Q: The target is the uncharacterized protein C02B8.3 from Caenorhabditis elegans: MNAVQDAQDQLTKLIRCWEPIDSDDLSKGHTMSDPVYQLCSYMPSPKDYNKFHVNGVQMDSDDYTTILTMFANQLPGYAVLNVCLQEAFQFHKANHPSQVSLRCLCQRDGCNLPKTLTDFLDFNKGPIPAVNF

The starting design is a nanobody: QLQLQESGPGLVKPSETLSLTCTVSGGSVSRRSRSWGWIRQPPGKGLEWIGHINYKRSTKYNPSLENRVTISVDTSKNQFSLKLSSVTAADTAVYYCARLFYNFDGEVYFDYRGQGTLVTVSS

Predicted starting complex, target first:
């Protein structure tokens, strides 16, 4: 089974996501959730793309309707594996730097691998192994 | 869609307690994996993180403010609140409530915020 078939098979499921044990202290590690999320997020640190934050996304608290539409496009032999957004948030007038982040979203079980950005992207190129527990 | 709205007095007397409430609609303050927080911007200065509270009601505060700050959640009203005690003119700022999506090495990143509310500390 390739990544296209795997992504299409998981399209409508609630999924498991990696989440931090303590979101204020990432050194405590990560755990896999129950299948309660519609999307998983992977976010590299804005100042060092070798560091990262991962979590699950629930739509009633995170409005990602447009992103979900991108994943739902079921053309033969086609799948969206990740959607990555570079976003800016302006706290001040436009002559001051905005807060800028990169946020990647994926819709497969355990897809938001808590490793480097390169490892996360490479992991999602193929079928994702089933969670054994 | 998620929306955040600050409410509270715009004028507070020195030595009193600044009290603000953020009302959340289109989302829930009790959802796991998310934290809710307060930031402020004094006139002519940069943004200052005040603190945040997670779904387990664990709080983290800016060390420079931590002895004066309380952040709490009221899940029945879908709100979270800020109390800042013993205010001075230095606490005059625009106050924003926000949803924290990321905290890395003391830098706090938000994906939603309210419009902000000016609080002036003056006699």
């Amino acid at each position: 089974m390739n990544a296209v078939q795997d992504a299409q098979d998981q399209l409508t499921k609630l999924i498991r996501c990696w989440e931090p044990i303590d979101s204020d202290d990432l050194s405590k590690g990560h755990t896999m959730s129950d299948p309660v999320y519609q999307l998983c997020s992977y976010m590299p640190s804005p100042k060092d793309y070798n560091k990262f934050h991962v979590n699950g996304v629930q739509m009633d608290s995170d409005d990602y309707t447009t992103i979900l539409t991108m994943f739902a496009n079921q053309l033969p032999g086609y799948a969206v594996l990740n959607v990555c957004l570079q976003e800016a948030f302006q706290f001040h007038k436009a002559n001051h730097p905005s807060q800028v982040s990169l946020r990647c979203l994926c819709q497969r079980d355990g897809c938001n691998l808590p490793k480097t950005l390169t490892d996360f992207l490479d992991f999602n190129k193929g079928p994702i192994p089933a969670v054994n527990f | 869609q998620l929306q955040l709205q600050e409410s509270g007095p715009g004028l507070v007397k020195p030595s009193e307690t600044l009290s603000l409430t953020c009302t959340v609609s289109g989302g829930s303050v009790s959802r796991r994996s998310r934290s809710w927080g307060w930031i402020r911007q004094p006139p002519g200065k940069g943004l200052e993180w005040i603190g945040h509270i997670n779904y387990k009601r664990s709080t983290k505060y800016n060390p420079s403010l931590e002895n004066r700050v309380t952040i709490s959640v009221d899940t029945s009203k879908n709100q979270f609140s800020l109390k800042l005690s013993s205010v001075t003119a230095a606490d005059t700022a625009v106050y924003y409530c926000a949803r924290l999506f990321y905290n890395f090495d003391g830098e706090v990143y938000f994906d939603y915020r309210g419009q902000g509310t000016l609080v002036t500390v003056s006699s």

How does it sit on the target?

A: Its CDR3 loop lies against target Met43, Pro46, His53 and Gln99. CDR1 arginines pair with target Glu19 and Asp60, CDR2 meets target Asp24, and framework side chains gather around target Phe91. Numbering is sequential along each chain, with no antibody scheme. All structures and binding changes here are computed, and none is confirmed by measurement.

Q: What would you expect the binder substitution Ser28 to His, in CDR1, to do to binding strength?

A: Probably nothing, by the prediction. Ser28 has no steady contact with the target, and the histidine variant cannot be placed reliably, so there is little to interpret. The starting design remains the running best.

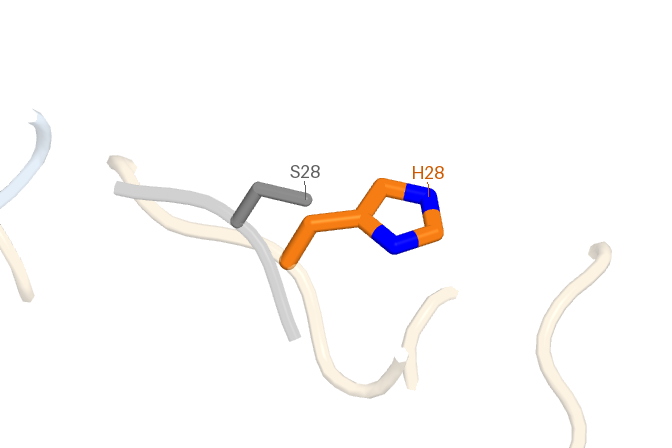
Binder Ser28 to His, with the old side chain gray and the new one orange; target residues, blue in close-ups, are too distant to appear here. Dashes in these pictures mark polar contacts in a single prediction; a bond that most other predictions lack is treated as absent in the text.

Q: True or false: Tyr109 to Leu, in CDR3, strengthens binding.

A: False; predicted binding is essentially unchanged. The tyrosine rests against target Pro46 and Gln99. Leucine might supply similar nonpolar contact, but this variant has no dependable structure to show it. Tyr109 stays.

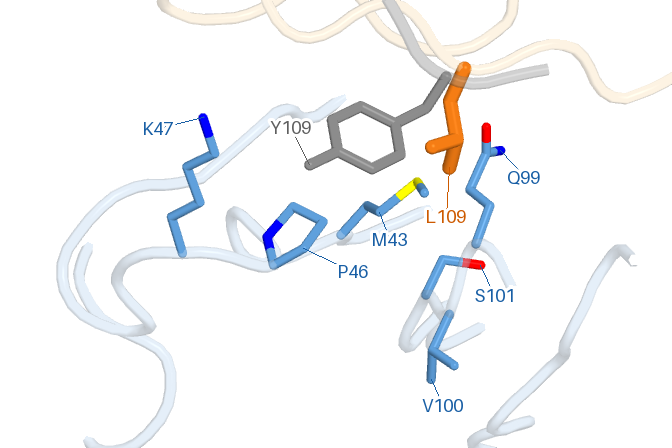
Binder Tyr109 to Leu, with target Pro46, Lys47 and Gln99.

Q: How would Phe101 to Gln, also in CDR3, change the interaction?

A: It is predicted to strengthen it. Phenylalanine only packs against target Met43, while glutamine keeps that contact and adds hydrogen bonds to target Gln99 and Ser101. An amide seems to suit this partly polar spot better than a ring. This variant becomes the running best.

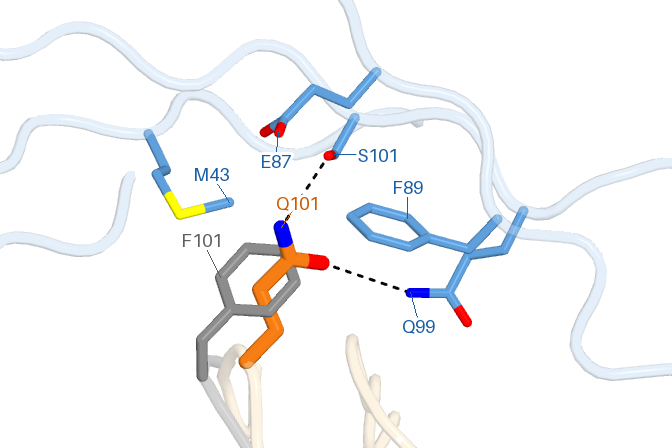
Binder Phe101 to Gln, with target Met43, Gln99 and Ser101.

Q: I need a binder at least as good as the running best. Does Ser33 to Asn, in CDR1, clear that bar?

A: No, it is predicted to fall short. Serine hydrogen-bonds to the backbone of target Gly56, whereas asparagine engages target Pro20 and Asn55. The binder shifts and its Arg31 loses the salt bridge to target Asp60, which may outweigh the new contacts.

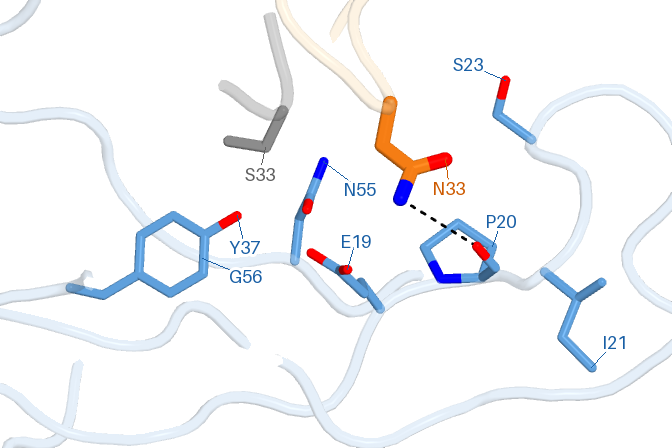
Binder Ser33 to Asn, with target Pro20, Asn55 and Gly56.

Q: Predict the effect on complex formation of two CDR3 substitutions together, Gln101 to Val and Asp111 to Trp.

A: They are predicted to leave it about unaffected. Valine still touches target Met43 but cannot make glutamine's hydrogen bonds. Tryptophan keeps the aspartate's contact with target Phe89 and extends to target Met43, Tyr64 and Arg103 as the binder shifts. A gain may offset a loss, though this step cannot separate them. Neither is kept.

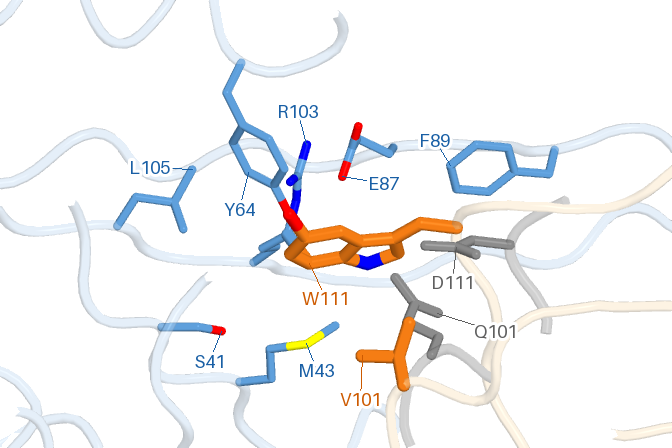
Binder Gln101 to Val and Asp111 to Trp, with target Met43, Tyr64, Phe89 and Arg103.

Q: Is Tyr109 to Ile an improvement over the running best?

A: No, it is modelled as on par. Isoleucine lies against target Pro46 and Gln99 just as tyrosine does, suggesting that the ring and hydroxyl are dispensable. The running best is unchanged.

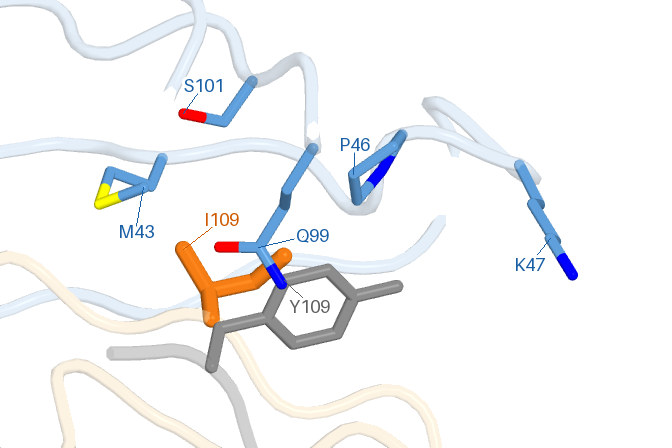
Binder Tyr109 to Ile, with target Pro46 and Gln99.

Q: What would you expect from Ser33 to Thr?

A: Stronger binding is expected. Serine's hydrogen bond to the backbone of target Gly56 gives way to packing against target Tyr37, Asn55 and Gln58. Threonine's extra methyl group plausibly fills space close to the main chain that the longer, more polar asparagine fits poorly. Thr33 joins Gln101 in the running best.

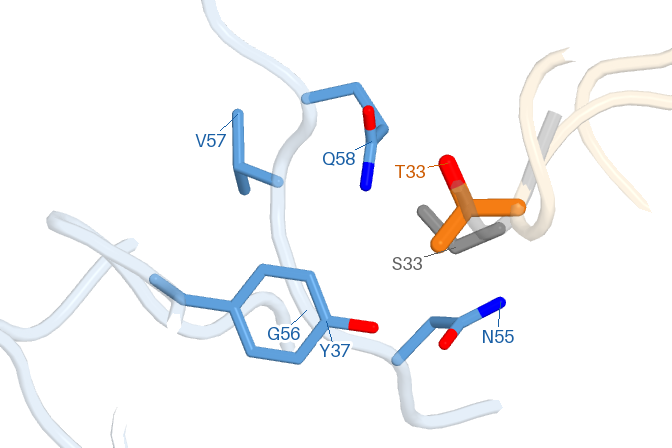
Binder Ser33 to Thr, with target Tyr37, Asn55 and Gln58.

Q: True or false: Arg34 to Tyr, next door, strengthens binding.

A: False; predicted binding gets far weaker. The arginine forms a salt bridge with target Asp62, in an acidic loop. The variant has no reliable placement, but losing that charge pair is a likely cause. Arg34 stays.

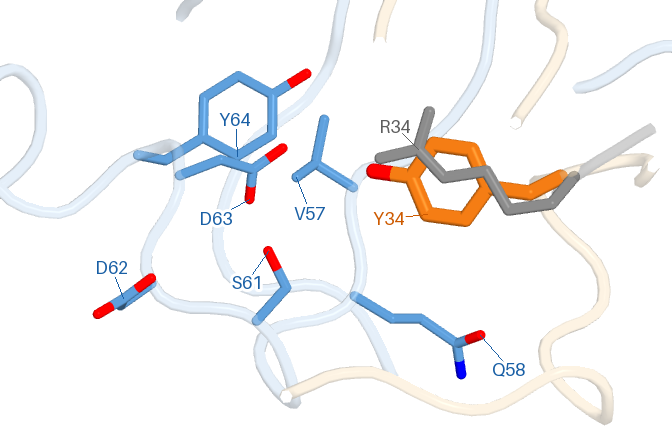
Binder Arg34 to Tyr, with target Gln58, Asp62 and Asp63.

Q: How would His52 to Lys with Asn54 to Arg, both in CDR2, change the interaction?

A: They would greatly weaken it, according to the prediction. His52 packs against target Asp24 and hydrogen-bonds to it, while Asn54 only grazes it. Positive charges might seem attractive beside an aspartate, but two long side chains may spoil a close fit. No trustworthy structure emerges, and neither substitution can be blamed alone.

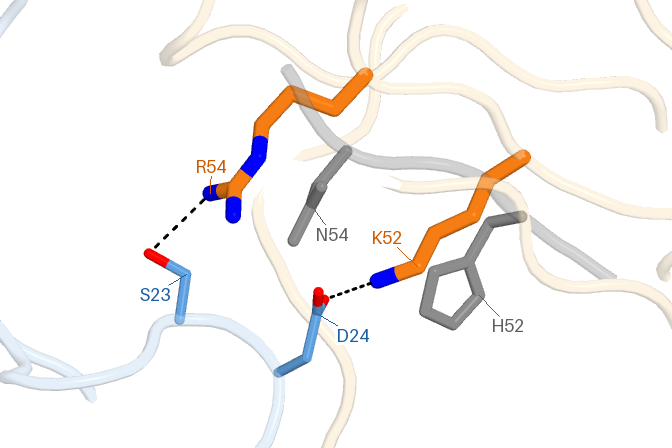
Binder His52 to Lys and Asn54 to Arg, with target Ser23 and Asp24.

Q: Does Gly27 to Asn, in CDR1, at least match the running best?

A: No, the prediction is that it probably falls short. Glycine just brushes target Ser61, and asparagine adds hydrogen bonds to target Asp60 and Ser61. However, binder Arg31 loses its salt bridge to that aspartate, and binder Thr33 loses contact with target Gln58. The new bonds may displace better ones.

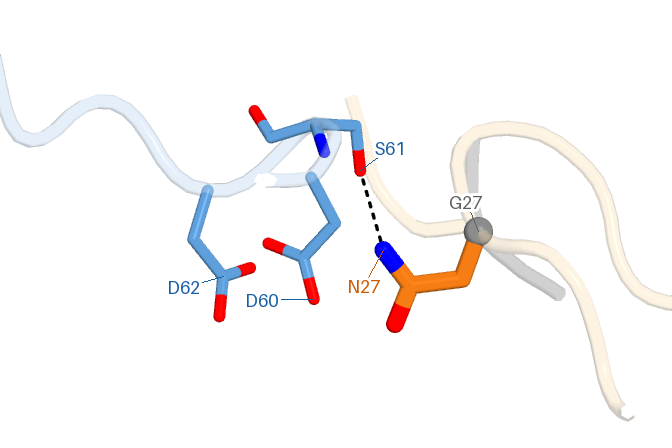
Binder Gly27 to Asn, with target Asp60, Ser61 and Asp62.

Q: Predict how Arg99 to Glu, in CDR3, affects complex formation.

A: It is predicted to make little difference. A salt bridge to target Asp62 is replaced by a hydrogen bond to target Ser61. Reversing a charge beside an acidic loop would ordinarily be costly, and new contacts between the binder's N-terminus and that loop may compensate. Arg99 stays.

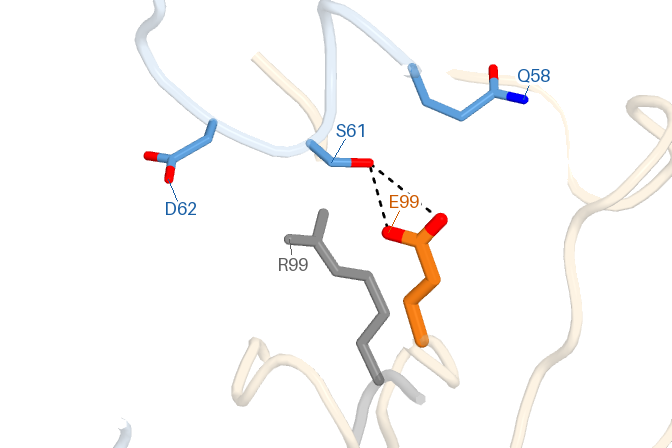
Binder Arg99 to Glu, with target Gln58, Ser61 and Asp62.

Q: Is Tyr109 to Glu an improvement?

A: No, it is a predicted step backward. Glutamate hydrogen-bonds to target Gln99 but gives up target Pro46, and binder Glu107 loses its salt bridge to target Lys47. A charged group may be poorly suited to a place where nonpolar side chains sit comfortably.

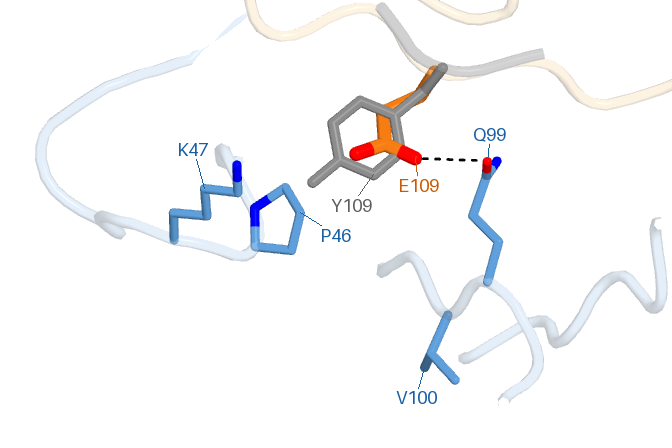
Binder Tyr109 to Glu, with target Pro46, Lys47 and Gln99.

Q: What would you expect Tyr112 to Asn, at the end of CDR3, to do?

A: It is expected to weaken binding greatly. The tyrosine makes only glancing contact with target Asp62, and the variant cannot be positioned with confidence, so the contacts do not explain the loss. The ring might support the shape of the binder's own loop.

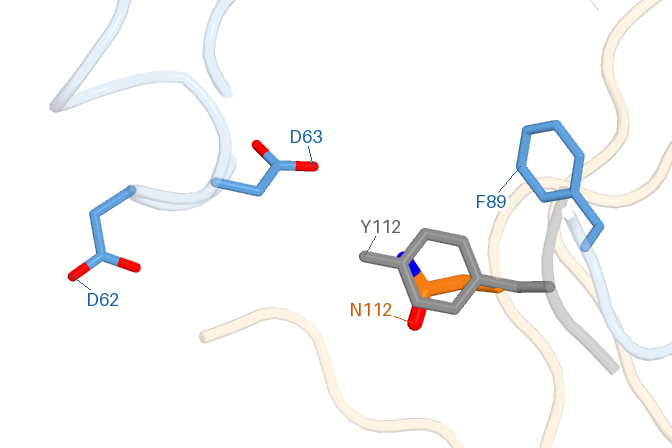
Binder Tyr112 to Asn, with target Asp62, Asp63 and Phe89.

Q: True or false: Tyr109 to Gln strengthens binding.

A: False; computed binding is about the same, and Tyr109 stays. Glutamine keeps the packing against target Gln99 and loses target Pro46 without evident cost. Since it is nearly the same shape as glutamate, the comparison points to charge as glutamate's problem.

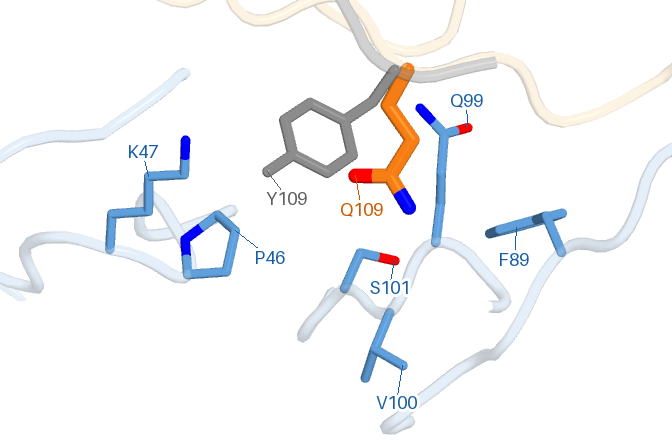
Binder Tyr109 to Gln, with target Pro46 and Gln99.

Q: How would Tyr109 to Asn change the interaction?

A: It would slightly weaken it, in the prediction. Asparagine hydrogen-bonds to target Gln99 but no longer packs against that residue or target Pro46. One carbon shorter than glutamine, it may be too small to cover this surface.

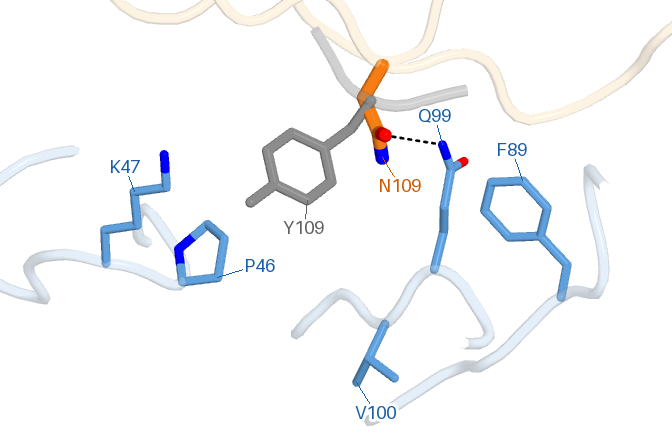
Binder Tyr109 to Asn, with target Pro46, Phe89 and Gln99.

Q: With the running best as the bar, does Arg32 to Thr, in CDR1, clear it?

A: Yes, it is predicted to match it, though it is not carried forward. The salt bridge to target Glu19 disappears, and threonine's backbone hydrogen-bonds to target Gln58. The binder shifts, its Arg31 leaving target Asp60 while its Arg34 gains target Asp63, so the changes may roughly cancel.

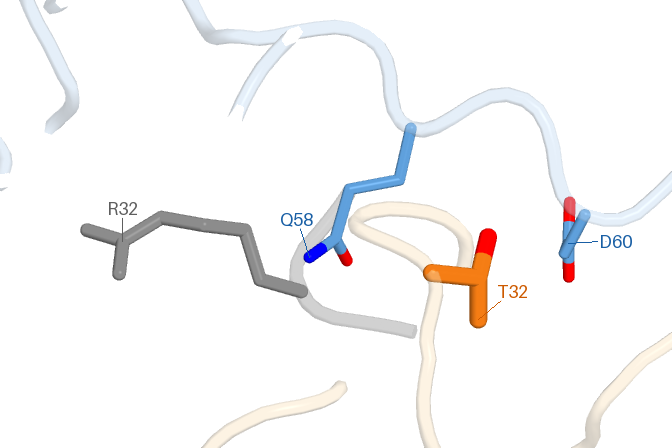
Binder Arg32 to Thr, with the old binder laid onto the new pose, beside target Gln58 and Asp60.

Q: Predict the effect of Gln101 to Ile on complex formation.

A: Complex formation is predicted to be disfavoured. Isoleucine retains contact with target Met43 but loses the hydrogen bond to target Ser101. As with phenylalanine, packing alone seems to offer less than packing plus an amide. Valine's even result here came with Trp111, which may have masked a similar loss.

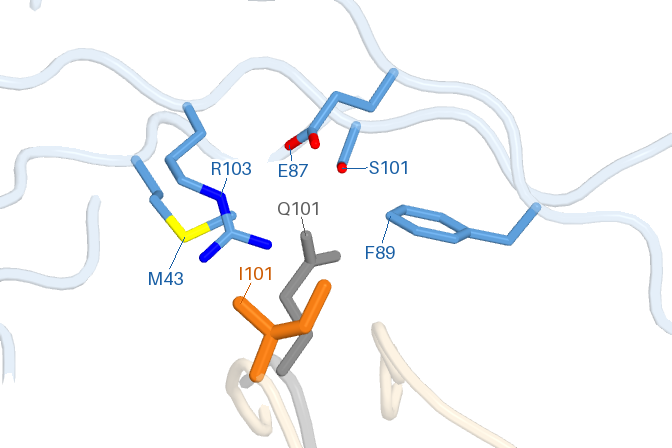
Binder Gln101 to Ile, with target Met43 and Ser101.

Q: Is Tyr102 to Asn with Tyr109 to Leu, both in CDR3, an improvement over the running best?

A: Yes, a large predicted improvement, and both are carried forward. Tyr102 lies against target Met43, Pro46 and His53, whereas asparagine concentrates on that histidine and adds a hydrogen bond to it. Leu109 preserves contact with target Pro46 and Gln99. Elsewhere, binder Gln101 regains its hydrogen bond to target Gln99, and binder Arg34 gains a salt bridge to target Asp60.

Two smaller side chains may let the loop settle better. Leu109 alone made little difference in the starting design, which hints at a role for Asn102, but no step tests that substitution separately, so the credit belongs to the pair.

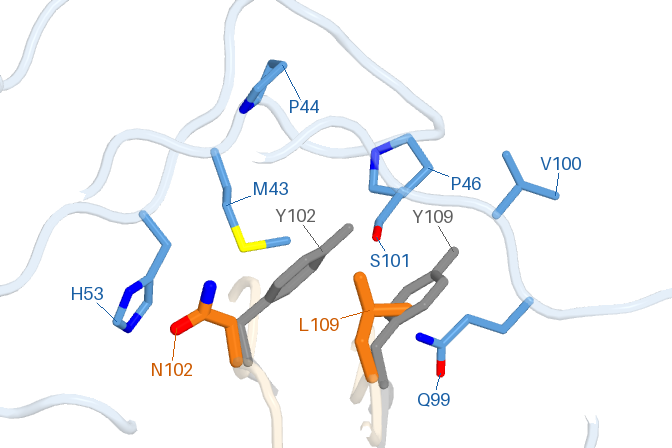
Binder Tyr102 to Asn and Tyr109 to Leu, with target Met43, Pro46, His53 and Gln99.

Q: What would you expect Phe104 to Tyr, in CDR3, to do to binding?

A: Probably nothing, as modelled. Both rings lie against target Pro44, Ser45, Pro46, Phe52 and His53. Tyrosine adds hydrogen bonds to the backbone of target Met43 and Pro44, but these may only repay the cost of taking its hydroxyl out of water. Phe104 stays.

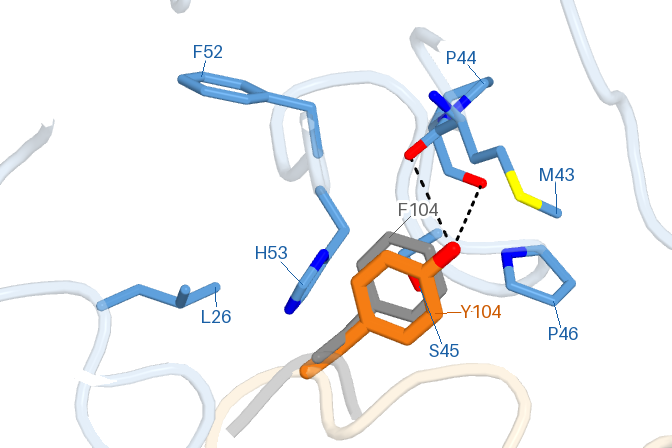
Binder Phe104 to Tyr, with target Met43, Pro44, Phe52 and His53.

Q: Which design ranks best overall?

A: The one carrying Ser33 to Thr, Phe101 to Gln, Tyr102 to Asn and Tyr109 to Leu. It is predicted to bind far better than the start, with moderate confidence in the modelled interface.

Its sequence is: QLQLQESGPGLVKPSETLSLTCTVSGGSVSRRTRSWGWIRQPPGKGLEWIGHINYKRSTKYNPSLENRVTISVDTSKNQFSLKLSSVTAADTAVYYCARLQNNFDGEVLFDYRGQGTLVTVSS

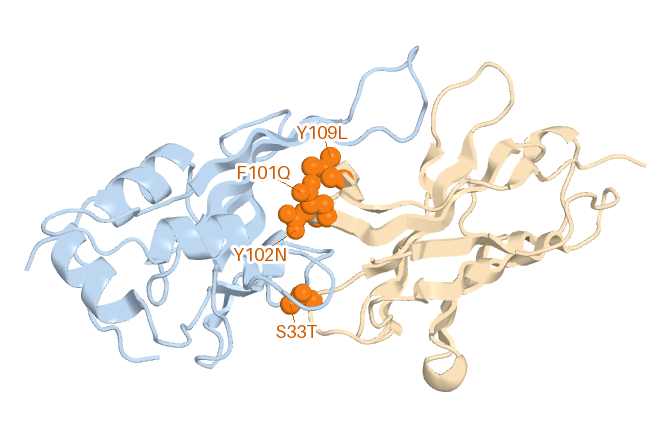
The whole final complex, with the target pale blue, the binder pale orange and the side chains that differ from the start as orange spheres.

Q: What does this target want from a binder?

A: In CDR3, the predictions favour amides that both pack and hydrogen-bond: Gln101 against target Met43, Gln99 and Ser101, and Asn102 against target His53, the latter in company with Leu109. Binder position 104 accepts either phenylalanine or tyrosine, and position 109 suits an uncharged side chain large enough to pack against target Gln99.

In CDR1 and CDR2, they favour a compact threonine at 33, Arg34 facing target Asp60 and Asp62, and the His52 and Asn54 pair beside target Asp24. Binder Ile39, Leu47, Tyr96, Phe110 and Arg113 surround target Phe91, though no step tests them.

The predictions argue against trading binder Arg34 for tyrosine or Tyr112 for asparagine, and against putting long positive side chains at 52 and 54 together. They also disfavour a purely nonpolar substitution on its own at 101, glutamate at 109, and asparagine at 33, probably at 27 and slightly at 109. An added hydrogen bond is no guarantee of better predicted binding, and is best weighed against the packing and charge pairs it displaces.